Interviewer: The target is a GIY-YIG domain-containing protein from a Dehalococcoidia bacterium, with this sequence: MAETPTISWAGTSGEKYLYWIYAIGTSFKAEPGNYIFAKETKPNTWAPVYIGQTGNLSERLNNHDEMPCIKRNGGTHIHAHINNAGETTRLAEERDLVSKWSPPCNG

The starting binder is an antibody Fv: VH: EVQLVESGGGLVQPGGSLRLSCAASEFTIKKKEMSWVRQAPGKGLEWVSVITRDGRTYYADSVKGRFTISRDNSKNTLYLQMNSLRAEDTGVYYCARAIYYRLDYWGQGTLVTVSS VL: DIQMTQSPSSLSASVGDRVTITCQASQDIRKQLNWYQQKPGKAPKLLIFDASKLQTGVPSRFSASGSGTDFTFTISSLQPEDIATYYCHQSLLYPSTFGQGTRLEIK

A model of the two together, with the target as the first chain:
């Protein structure tokens, strides 16, 4: 079965988080989750442009405040996964990834 | 260069109110997470409040319900409204800018004294 | 809330000495630990972030290490201008707590 492509992002802790890869403009369900605006620097190699979490992927990703910075920095895709483990867990994942990658639009 | 300038501190009686201001220059306050950190005389640093880039706010338990952090993007200014002040709120109040969740620039601080 | 405990509370050392300060978190904070220097009468200044990375412009005699719950800050050769109080700070969760501080004096 053809599935949405995936990628594993490692945080500063060494923990790895599984993300699904979508184009910017994809419609998301109103679910809590973690997300990464990313650019492909070469085939199958990605760099994060903005890393975040939200209680509602649909609302957050439809009208993101950082979209001007994301476009300026070459973001083309949204990597995302649903995360129902609560805001504290989503924030901890976000910070683990931000610490490792220092995405330009989180700065 | 980045500058943060606090003002609005002073002497106030318990139960009173003060509004602190923090004027920012050389960056847009809306685009950064901004925090208030206080320091009682002779004591250590205590985190007080934060406003995130997307406008969410968080508070230390010791100030919840009494303090309100806000910003006015047209004036590039951060505020801390402090109500129902107590003696233990006495201290120097710093505003600080966060980048990647660490506080990379701090203001000079403004002194708040709560005393009868 | 995450409690941060520094040791020692104060210390006195001679110019040229190696100085070590420790910081312990009440729970795993990964590498989300920063160090600040506060000179008398001045605002704090960021020295080290993400447990071990030097902020731009910070002299190389400052270093730090650690992960999880136990963190160490070191001045390899103490200088007269290093008189200050040093604070550790966890940036994993809100409230973003500080250690109680370590006051450093020159003999």
């Amino acid at each position: 079965m053809a599935e949405t492509p995936t990628i594993s992002w490692a945080g500063t802790s060494g923990e790895k988080y599984l993300y699904w890869i979508y184009a910017i403009g994809t419609s998301f369900k109103a679910e809590p989750g973690n997300y990464i605006f990313a650019k492909e620097t070469k085939p199958n190699t990605w760099a994060p442009v903005y890393i975040g979490q939200t209680g509602n992927l649909s609302e957050r990703l439809n009208n993101h405040d950082e979209m001007p910075c994301i476009k300026r920095n070459g973001g083309t895709h949204i990597h995302a996964h649903i995360n129902n483990a609560g805001e504290t867990t989503r924030l901890a994942e976000e910070r683990d990834l931000v610490s490792k990658w220092s995405p330009p639009c989180n700065g | 260069e980045v500058q943060l300038v606090e003002s609005g501190g002073g002497l106030v009686q318990p139960g009173g109110s003060l509004r602190l201001s923090c004027a920012a220059s050389e960056f847009t306050i809306k685009k950064k997470e901004m925090s208030w950190v206080r320091q009682a005389p002779g004591k250590g640093l205590e985190w007080v409040s934060v406003i995130t880039r997307d406008g969410r706010t968080y508070y230390a338990d010791s100030v919840k319900g009494r303090f309100t952090i806000s910003r006015d993007n047209s004036k590039n200014t951060l505020y801390l409204q402090m109500n129902s002040l107590r003696a233990e709120d006495t201290g120097v109040y710093y505003c600080a800018r966060a980048i990647y969740y660490r506080l990379d620039y701090w203001g000079q601080g403004t002194l708040v004294t709560v005393s009868s | 809330d995450i409690q941060m405990t520094q040791s020692p509370s104060s210390l006195s050392a001679s110019v040229g000495d190696r100085v070590t300060i420790t910081c312990q978190a009440s729970q795993d904070i990964r590498k989300q630990l920063n160090w600040y220097q506060q000179k008398p009468g001045k605002a704090p200044k960021l020295l080290i972030f993400d447990a071990s990375k030097l902020q731009t412009g910070v002299p190389s005699r400052f270093s730090a290490s650690g992960s999880g719950t136990d963190f160490t800050f070191t001045i390899s050769s103490l200088q007269p201008e290093d008189i200050a109080t040093y604070y550790c700070h966890q940036s994993l969760l809100y409230p973003s707590t500080f250690g109680q501080g370590t006051r450093l004096e020159i003999k």

Where does it sit?

Designer: Mainly against a helix near the target's C-terminus and the tail that follows. All structures and outcomes here are computed predictions, not measurements. H: and L: mark the binder's heavy and light chains, unprefixed residues are the target's, and numbering is sequential along each chain. Each variant is built on and compared with the reference, the best design so far.

Interviewer: What does L:Leu92 to Phe do?

Designer: This CDR-L3 leucine rests on Ala92, and its backbone hydrogen-bonds to Arg95. Predicted binding is essentially unchanged, so the starting design remains the reference. Phenylalanine makes the same contacts, suggesting that its ring adds little in this setting.

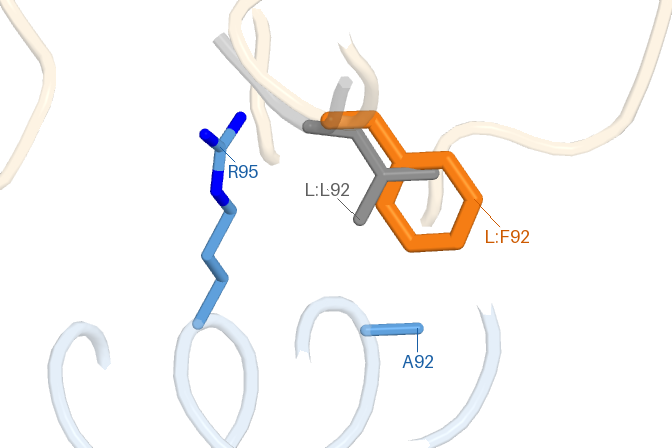
L:Leu92 to Phe is shown near Ala92 and Arg95, with the old side chain gray, the new one orange and target residues blue. Throughout, dashed lines are the polar contacts of just the one model drawn; the text goes by what most predictions agree on, which may be fewer bonds.

Interviewer: What about H:Arg53 to Lys, L:Arg30 to Tyr, L:Lys31 to Leu and L:Tyr94 to Lys together?

Designer: H:Arg53, in CDR-H2, forms a salt bridge with Glu66 and hydrogen-bonds to the Cys105 and Asn106 backbone. In CDR-L1, L:Arg30 meets Ser13 and pairs with Glu15, while L:Lys31 grazes Thr12. L:Tyr94 hydrogen-bonds to Arg95.

Predicted binding is stronger, and this becomes the reference. H:Lys53 keeps those bonds and adds the Gly107 backbone, L:Tyr30 lies against Ala92, and L:Leu31 covers Thr12 and Ser13. The unchanged L:Lys53 gains hydrogen bonds to Thr12 and Ser99. These gains seem to outweigh lost heavy-chain bonds to Glu87 and the like charges of L:Lys94 and Arg95, though no single replacement can be credited.

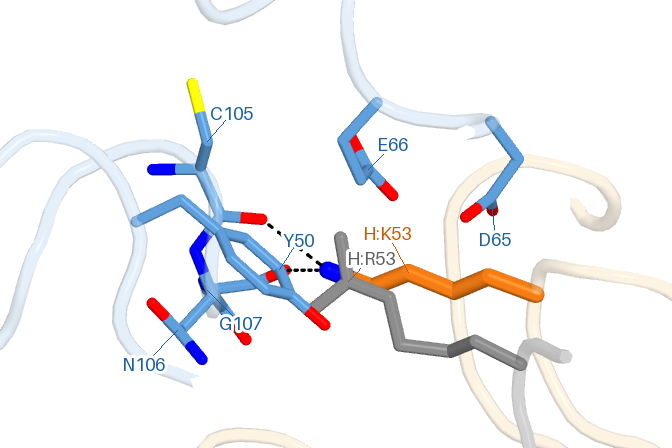
H:Arg53 to Lys is shown with Glu66, Cys105, Asn106 and Gly107.

Interviewer: And H:Tyr100 to Phe with H:Tyr101 to Asp?

Designer: Both are in CDR-H3. H:Tyr100 nestles among Val98, Ser102, Asn106 and Gly107, hydrogen-bonding to the Ser102 and Pro103 backbone. H:Tyr101 hydrogen-bonds to Glu94 and leans on Arg95 and Val98. The pair is expected to reduce affinity sharply, and no reliable pose emerges. Losing both hydroxyls and bringing an acid toward Glu94 could each contribute.

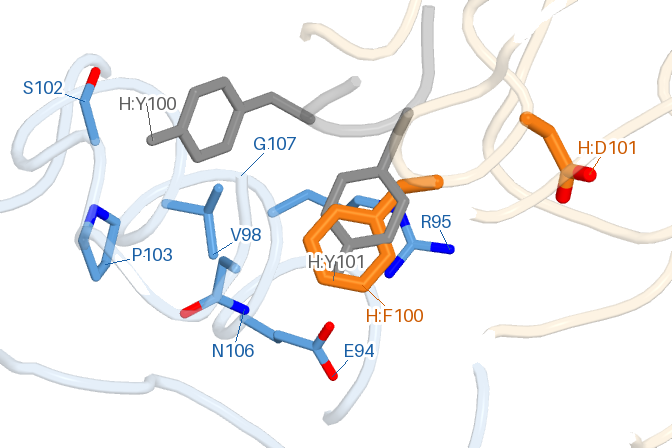
H:Tyr100 to Phe and H:Tyr101 to Asp are overlaid on the reference pose near Glu94, Val98 and Ser102.

Interviewer: How do H:Ile99 to Val and H:Tyr100 to Lys fare?

Designer: H:Ile99 touches Gly107, beside the tyrosine's hold on the tail. Predicted binding is weaker. Valine hardly reaches Gly107, and lysine bonds to the Asn106 backbone instead of Ser102 and Pro103. H:Lys53 also loses its Gly107 bond, so the tail is probably held more loosely.

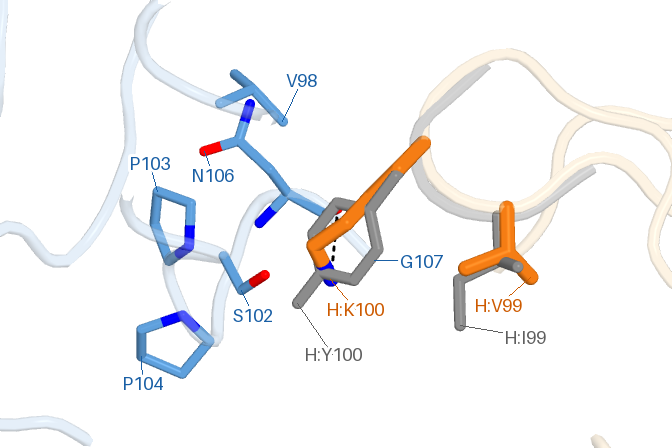
H:Ile99 to Val and H:Tyr100 to Lys appear beside Val98, Ser102, Asn106 and Gly107.

Interviewer: Suppose we combine H:Lys53 to Pro, H:Asp54 to Glu, H:Tyr101 to Pro and L:Tyr30 to Phe?

Designer: H:Lys53 holds Glu66 and the tail, H:Asp54 pairs with Arg60 near Asp65, and the tyrosines meet the helix at Glu94 and Ala92. Predicted binding is far weaker, with no dependable placement. Proline can make neither the lysine's salt bridge nor the tyrosine's hydrogen bond, and may distort both loops, but the effects cannot be separated.

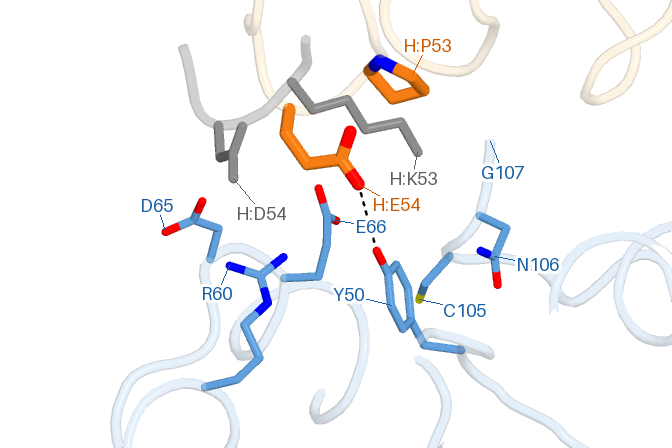
H:Lys53 to Pro and H:Asp54 to Glu are drawn with Arg60, Asp65, Glu66 and Gly107.

Interviewer: What does L:Leu92 to Phe do on the current reference?

Designer: Here the leucine touches Leu91 and Ala92, without the backbone bond to Arg95. The replacement is expected to enhance affinity, and it is carried forward. Phenylalanine spans Thr88, Leu91 and Ala92, and the Arg95 bond returns. Since it made no difference earlier, the intervening replacements probably let the ring sit better on the helix.

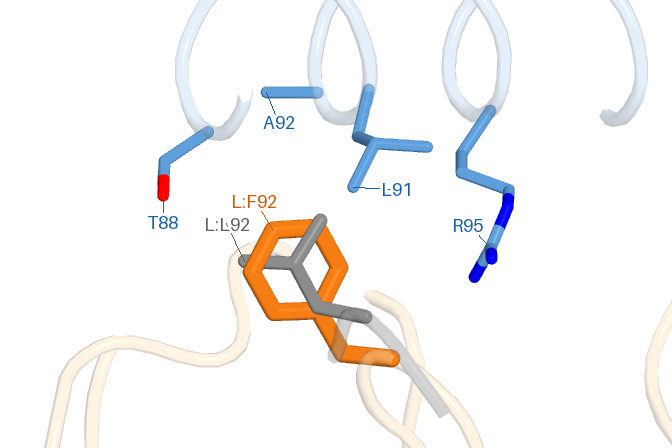
L:Leu92 to Phe is shown with Thr88, Leu91, Ala92 and Arg95.

Interviewer: How about L:Leu31 to Asn, L:Gln32 to Ile, L:Phe92 to Tyr and L:Leu93 to Tyr?

Designer: L:Leu31 covers Thr12 and Ser13, L:Gln32 lies against Arg95, L:Phe92 spans its helical patch, and L:Leu93 just brushes Leu91. A large reduction in affinity is expected, and the pose is uncertain. More polar groups may disturb the packing, though any of the four could be responsible.

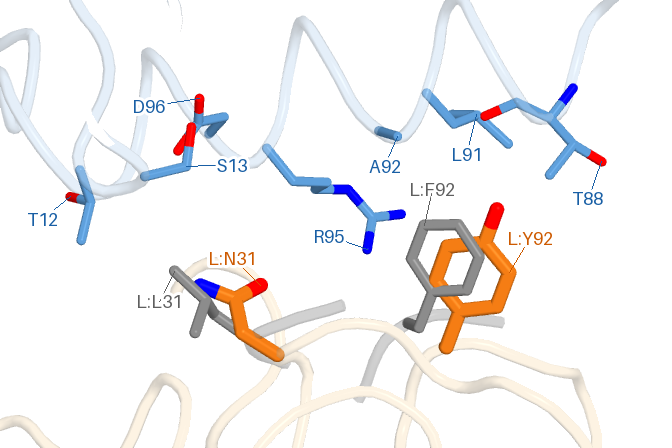
L:Phe92 to Tyr and L:Leu31 to Asn are overlaid on the reference pose near Thr12, Ser13, Leu91 and Ala92.

Interviewer: And H:Tyr101 to Phe alone?

Designer: The tyrosine's ring rests on Arg95 and Val98, and its hydroxyl bonds to Glu94. Predicted binding is much weaker, with no trustworthy pose. Only the hydroxyl is removed, which suggests that the Glu94 bond anchors this loop.

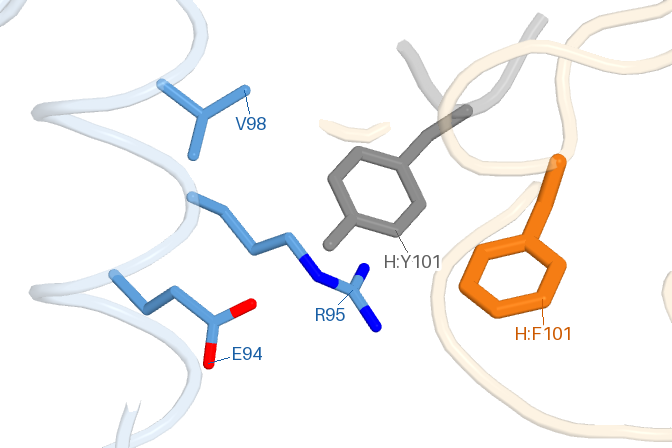
H:Tyr101 to Phe is overlaid on the reference pose beside Glu94, Arg95 and Val98.

Interviewer: What about H:Tyr101 to Asp?

Designer: It starts from those same contacts with Glu94, Arg95 and Val98. This is expected to reduce affinity greatly. Aspartate finds no stable partner, and the binder shifts so that H:Tyr100 takes over Glu94 and Arg95. A short acid presumably cannot supply either the ring's surface or its hydrogen-bond donor.

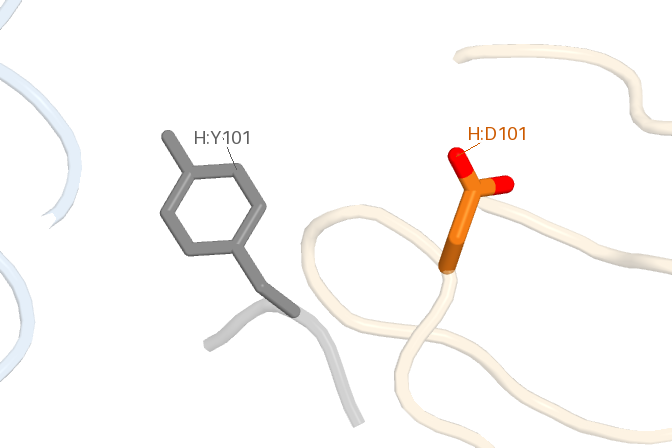
H:Tyr101 to Asp is shown with the reference binder overlaid on the new pose.

Interviewer: What happens with L:Leu93 to Ile?

Designer: The leucine makes only glancing contact with Leu91. Predicted binding is far weaker, and the complex has no reliable arrangement. The contacts don't explain this. Branching closer to the backbone might alter the shape of CDR-L3.

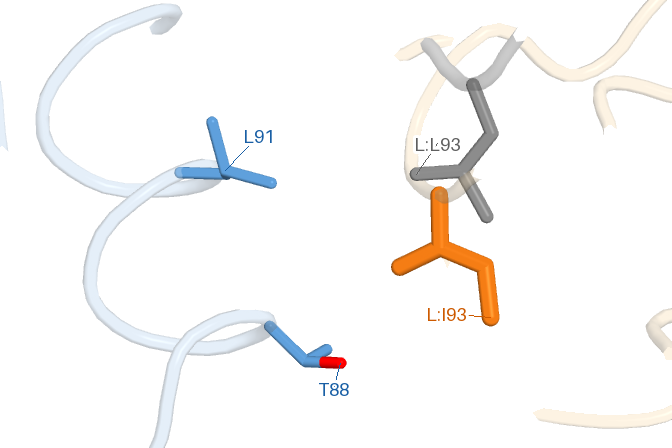
L:Leu93 to Ile appears near Thr88 and Leu91.

Interviewer: And L:Gln32 to Asp?

Designer: The glutamine lies against Arg95. The replacement is expected to reduce affinity severely, leaving the pose unresolved. An acid might seem a natural partner for arginine, but aspartate is shorter, costly to bury and possibly repelled by nearby Asp96.

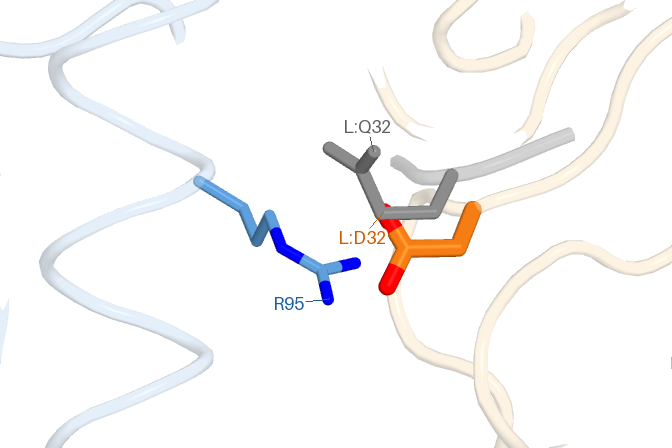
L:Gln32 to Asp is overlaid on the reference pose beside Arg95.

Interviewer: How does L:Tyr30 to Phe with L:Ser91 to Glu compare?

Designer: L:Tyr30 touches Ala92, and the L:Ser91 backbone bonds to Arg95. Predicted binding is weaker. Both contacts persist, so they offer no explanation. The lost hydroxyl or the added charge could be the cost.

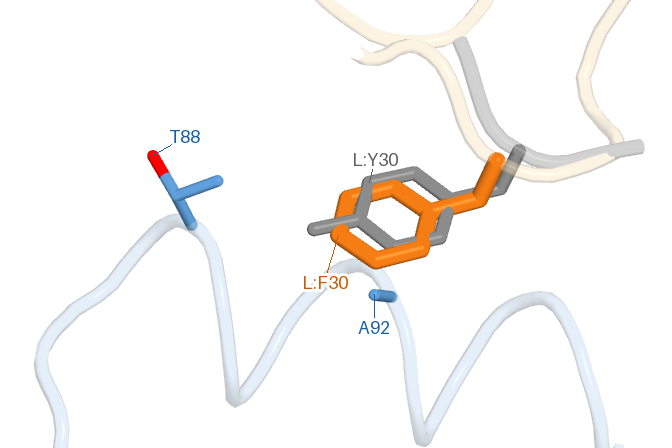
L:Tyr30 to Phe is drawn with Thr88 and Ala92.

Interviewer: What about H:Ile99 to Val, L:Tyr30 to Arg, L:Leu31 to Lys and L:Phe92 to Leu?

Designer: H:Ile99 meets Gly107, L:Leu31 meets Thr12 and Ser13, and both aromatics sit around Ala92. Predicted binding is much weaker, without a credible pose. The light-chain replacements restore starting residues and probably give up packing, while valine may loosen contact with the tail.

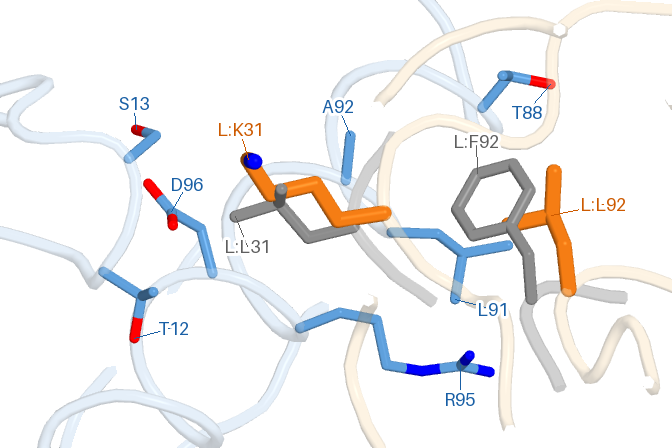
L:Phe92 to Leu and L:Leu31 to Lys are overlaid on the reference pose near Thr12, Ser13, Leu91 and Ala92.

Interviewer: And H:Tyr101 to Arg?

Designer: The tyrosine reaches Glu94 across Arg95 and Val98. A steep reduction in affinity is expected, and no placement is convincing. Arginine could in principle pair with Glu94, but it lacks the ring and would probably bring positive charge against Arg95.

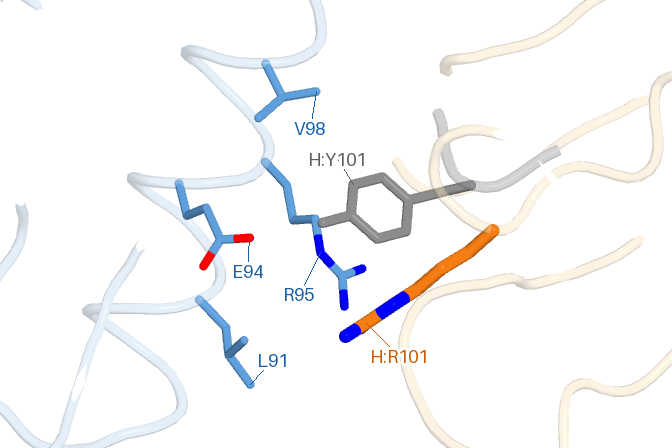
H:Tyr101 to Arg is overlaid on the reference pose with Leu91, Glu94, Arg95 and Val98.

Interviewer: What does H:Lys32 to Asn do?

Designer: This CDR-H1 lysine touches Gly107 and hydrogen-bonds to its backbone. Predicted binding is far weaker, with the pose in doubt. Gly107 ends the modelled chain, so a long, positive side chain may suit its terminal carboxylate in a way that short, neutral asparagine cannot.

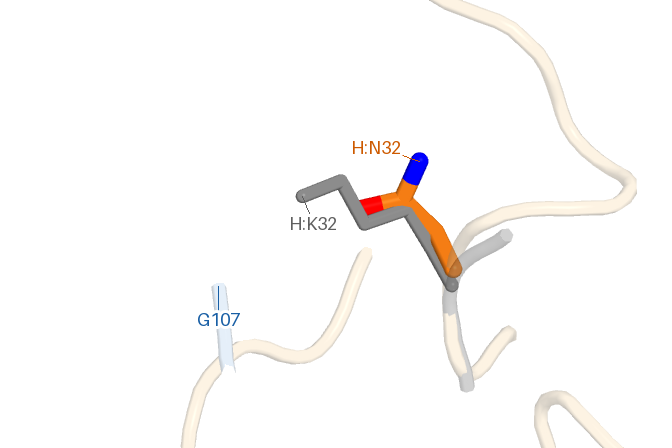
H:Lys32 to Asn is overlaid on the reference pose beside Gly107.

Interviewer: How about L:Gln32 to Phe with L:Ser91 to Gln?

Designer: Both meet Arg95, the glutamine by packing and the serine through its backbone. Predicted binding is stronger, making this the reference. L:Phe32 spreads over Ala92, Arg95 and Asp96, L:Gln91 keeps the backbone bond, and H:Lys53 picks up a bond to the Asn106 backbone. The ring's broader coverage of the helix is a plausible cause, although neither replacement appears alone.

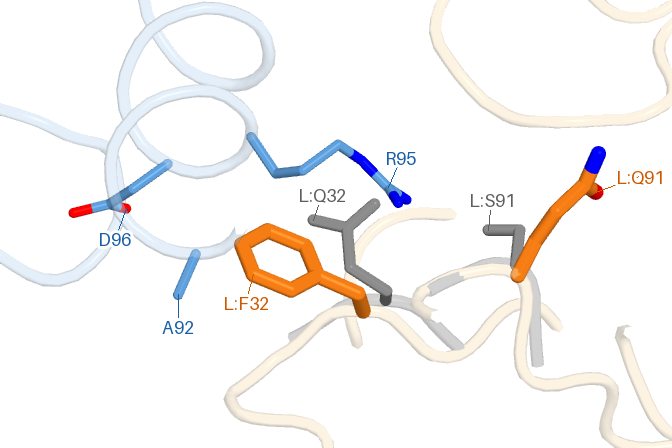
L:Gln32 to Phe and L:Ser91 to Gln are shown with Ala92, Arg95 and Asp96.

Interviewer: What of H:Lys32 to Leu, H:Lys53 to His, H:Tyr100 to Trp and L:Phe92 to Thr?

Designer: The heavy-chain residues all hydrogen-bond to the tail, H:Lys53 also pairs with Glu66, and L:Phe92 covers Thr88, Leu91 and Ala92. The set is expected to reduce affinity drastically, and it yields no dependable pose. Lost positive charges, a bulkier ring at the tail and less cover on the helix may all play a part.

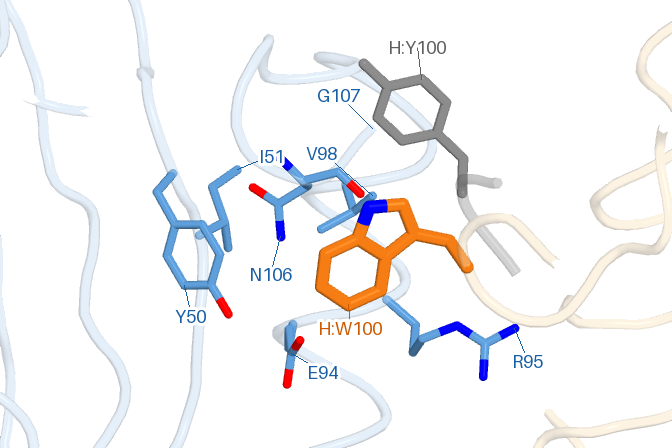
H:Tyr100 to Trp is overlaid on the reference pose near Val98, Asn106 and Gly107.

Interviewer: And L:Asp50 to Met?

Designer: This CDR-L2 aspartate hydrogen-bonds to Ser99. Predicted binding is much weaker, and the binder cannot be placed with confidence. Methionine is larger and a poor hydrogen-bond acceptor, so it probably fits badly at this polar spot.

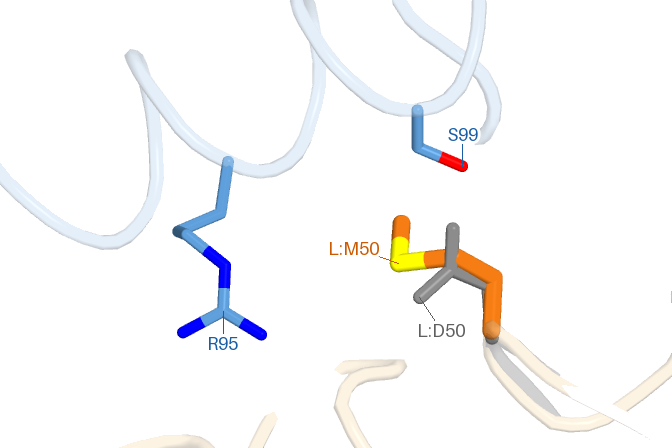
L:Asp50 to Met is overlaid on the reference pose beside Arg95 and Ser99.

Interviewer: Which design comes out best overall?

Designer: The one carrying H:Arg53 to Lys, L:Arg30 to Tyr, L:Lys31 to Leu, L:Gln32 to Phe, L:Ser91 to Gln, L:Leu92 to Phe and L:Tyr94 to Lys. Its predicted binding is far stronger than the starting design's, and its interface is modelled with confidence.

Its sequence is: VH: EVQLVESGGGLVQPGGSLRLSCAASEFTIKKKEMSWVRQAPGKGLEWVSVITKDGRTYYADSVKGRFTISRDNSKNTLYLQMNSLRAEDTGVYYCARAIYYRLDYWGQGTLVTVSS VL: DIQMTQSPSSLSASVGDRVTITCQASQDIYLFLNWYQQKPGKAPKLLIFDASKLQTGVPSRFSASGSGTDFTFTISSLQPEDIATYYCHQQFLKPSTFGQGTRLEIK

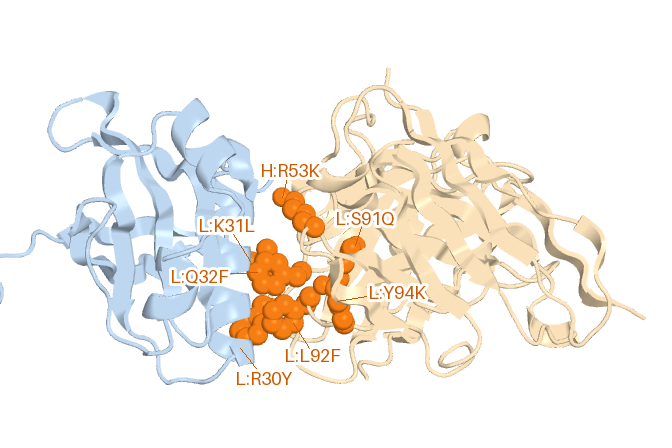
The whole final complex shows the target in pale blue and the binder in pale orange, with side chains that differ from the start as orange spheres.

Interviewer: So what does this target want from a binder?

Designer: On the heavy chain, the predictions favor specific polar anchors. H:Tyr101 appears to need both ring and hydroxyl, for Arg95, Val98 and Glu94. H:Lys32 and H:Lys53 supply long, positive side chains for the tail and Glu66. H:Ile99 and H:Tyr100 also hold the tail, though their evidence comes from combined replacements.

On the light chain, they favor aromatic cover of the helix around Ala92 and Arg95, from L:Tyr30, L:Phe32 and L:Phe92, with L:Leu31 against Thr12 and Ser13. Ser99 suits polar partners, here L:Asp50 and L:Lys53.

They argue against replacing H:Tyr101, swapping H:Lys32 for something short and neutral, putting aspartate at light-chain position 32, or trading L:Asp50 for a nonpolar residue. They also favor keeping L:Leu93, where even isoleucine is predicted to weaken binding greatly despite how little of the target that position touches.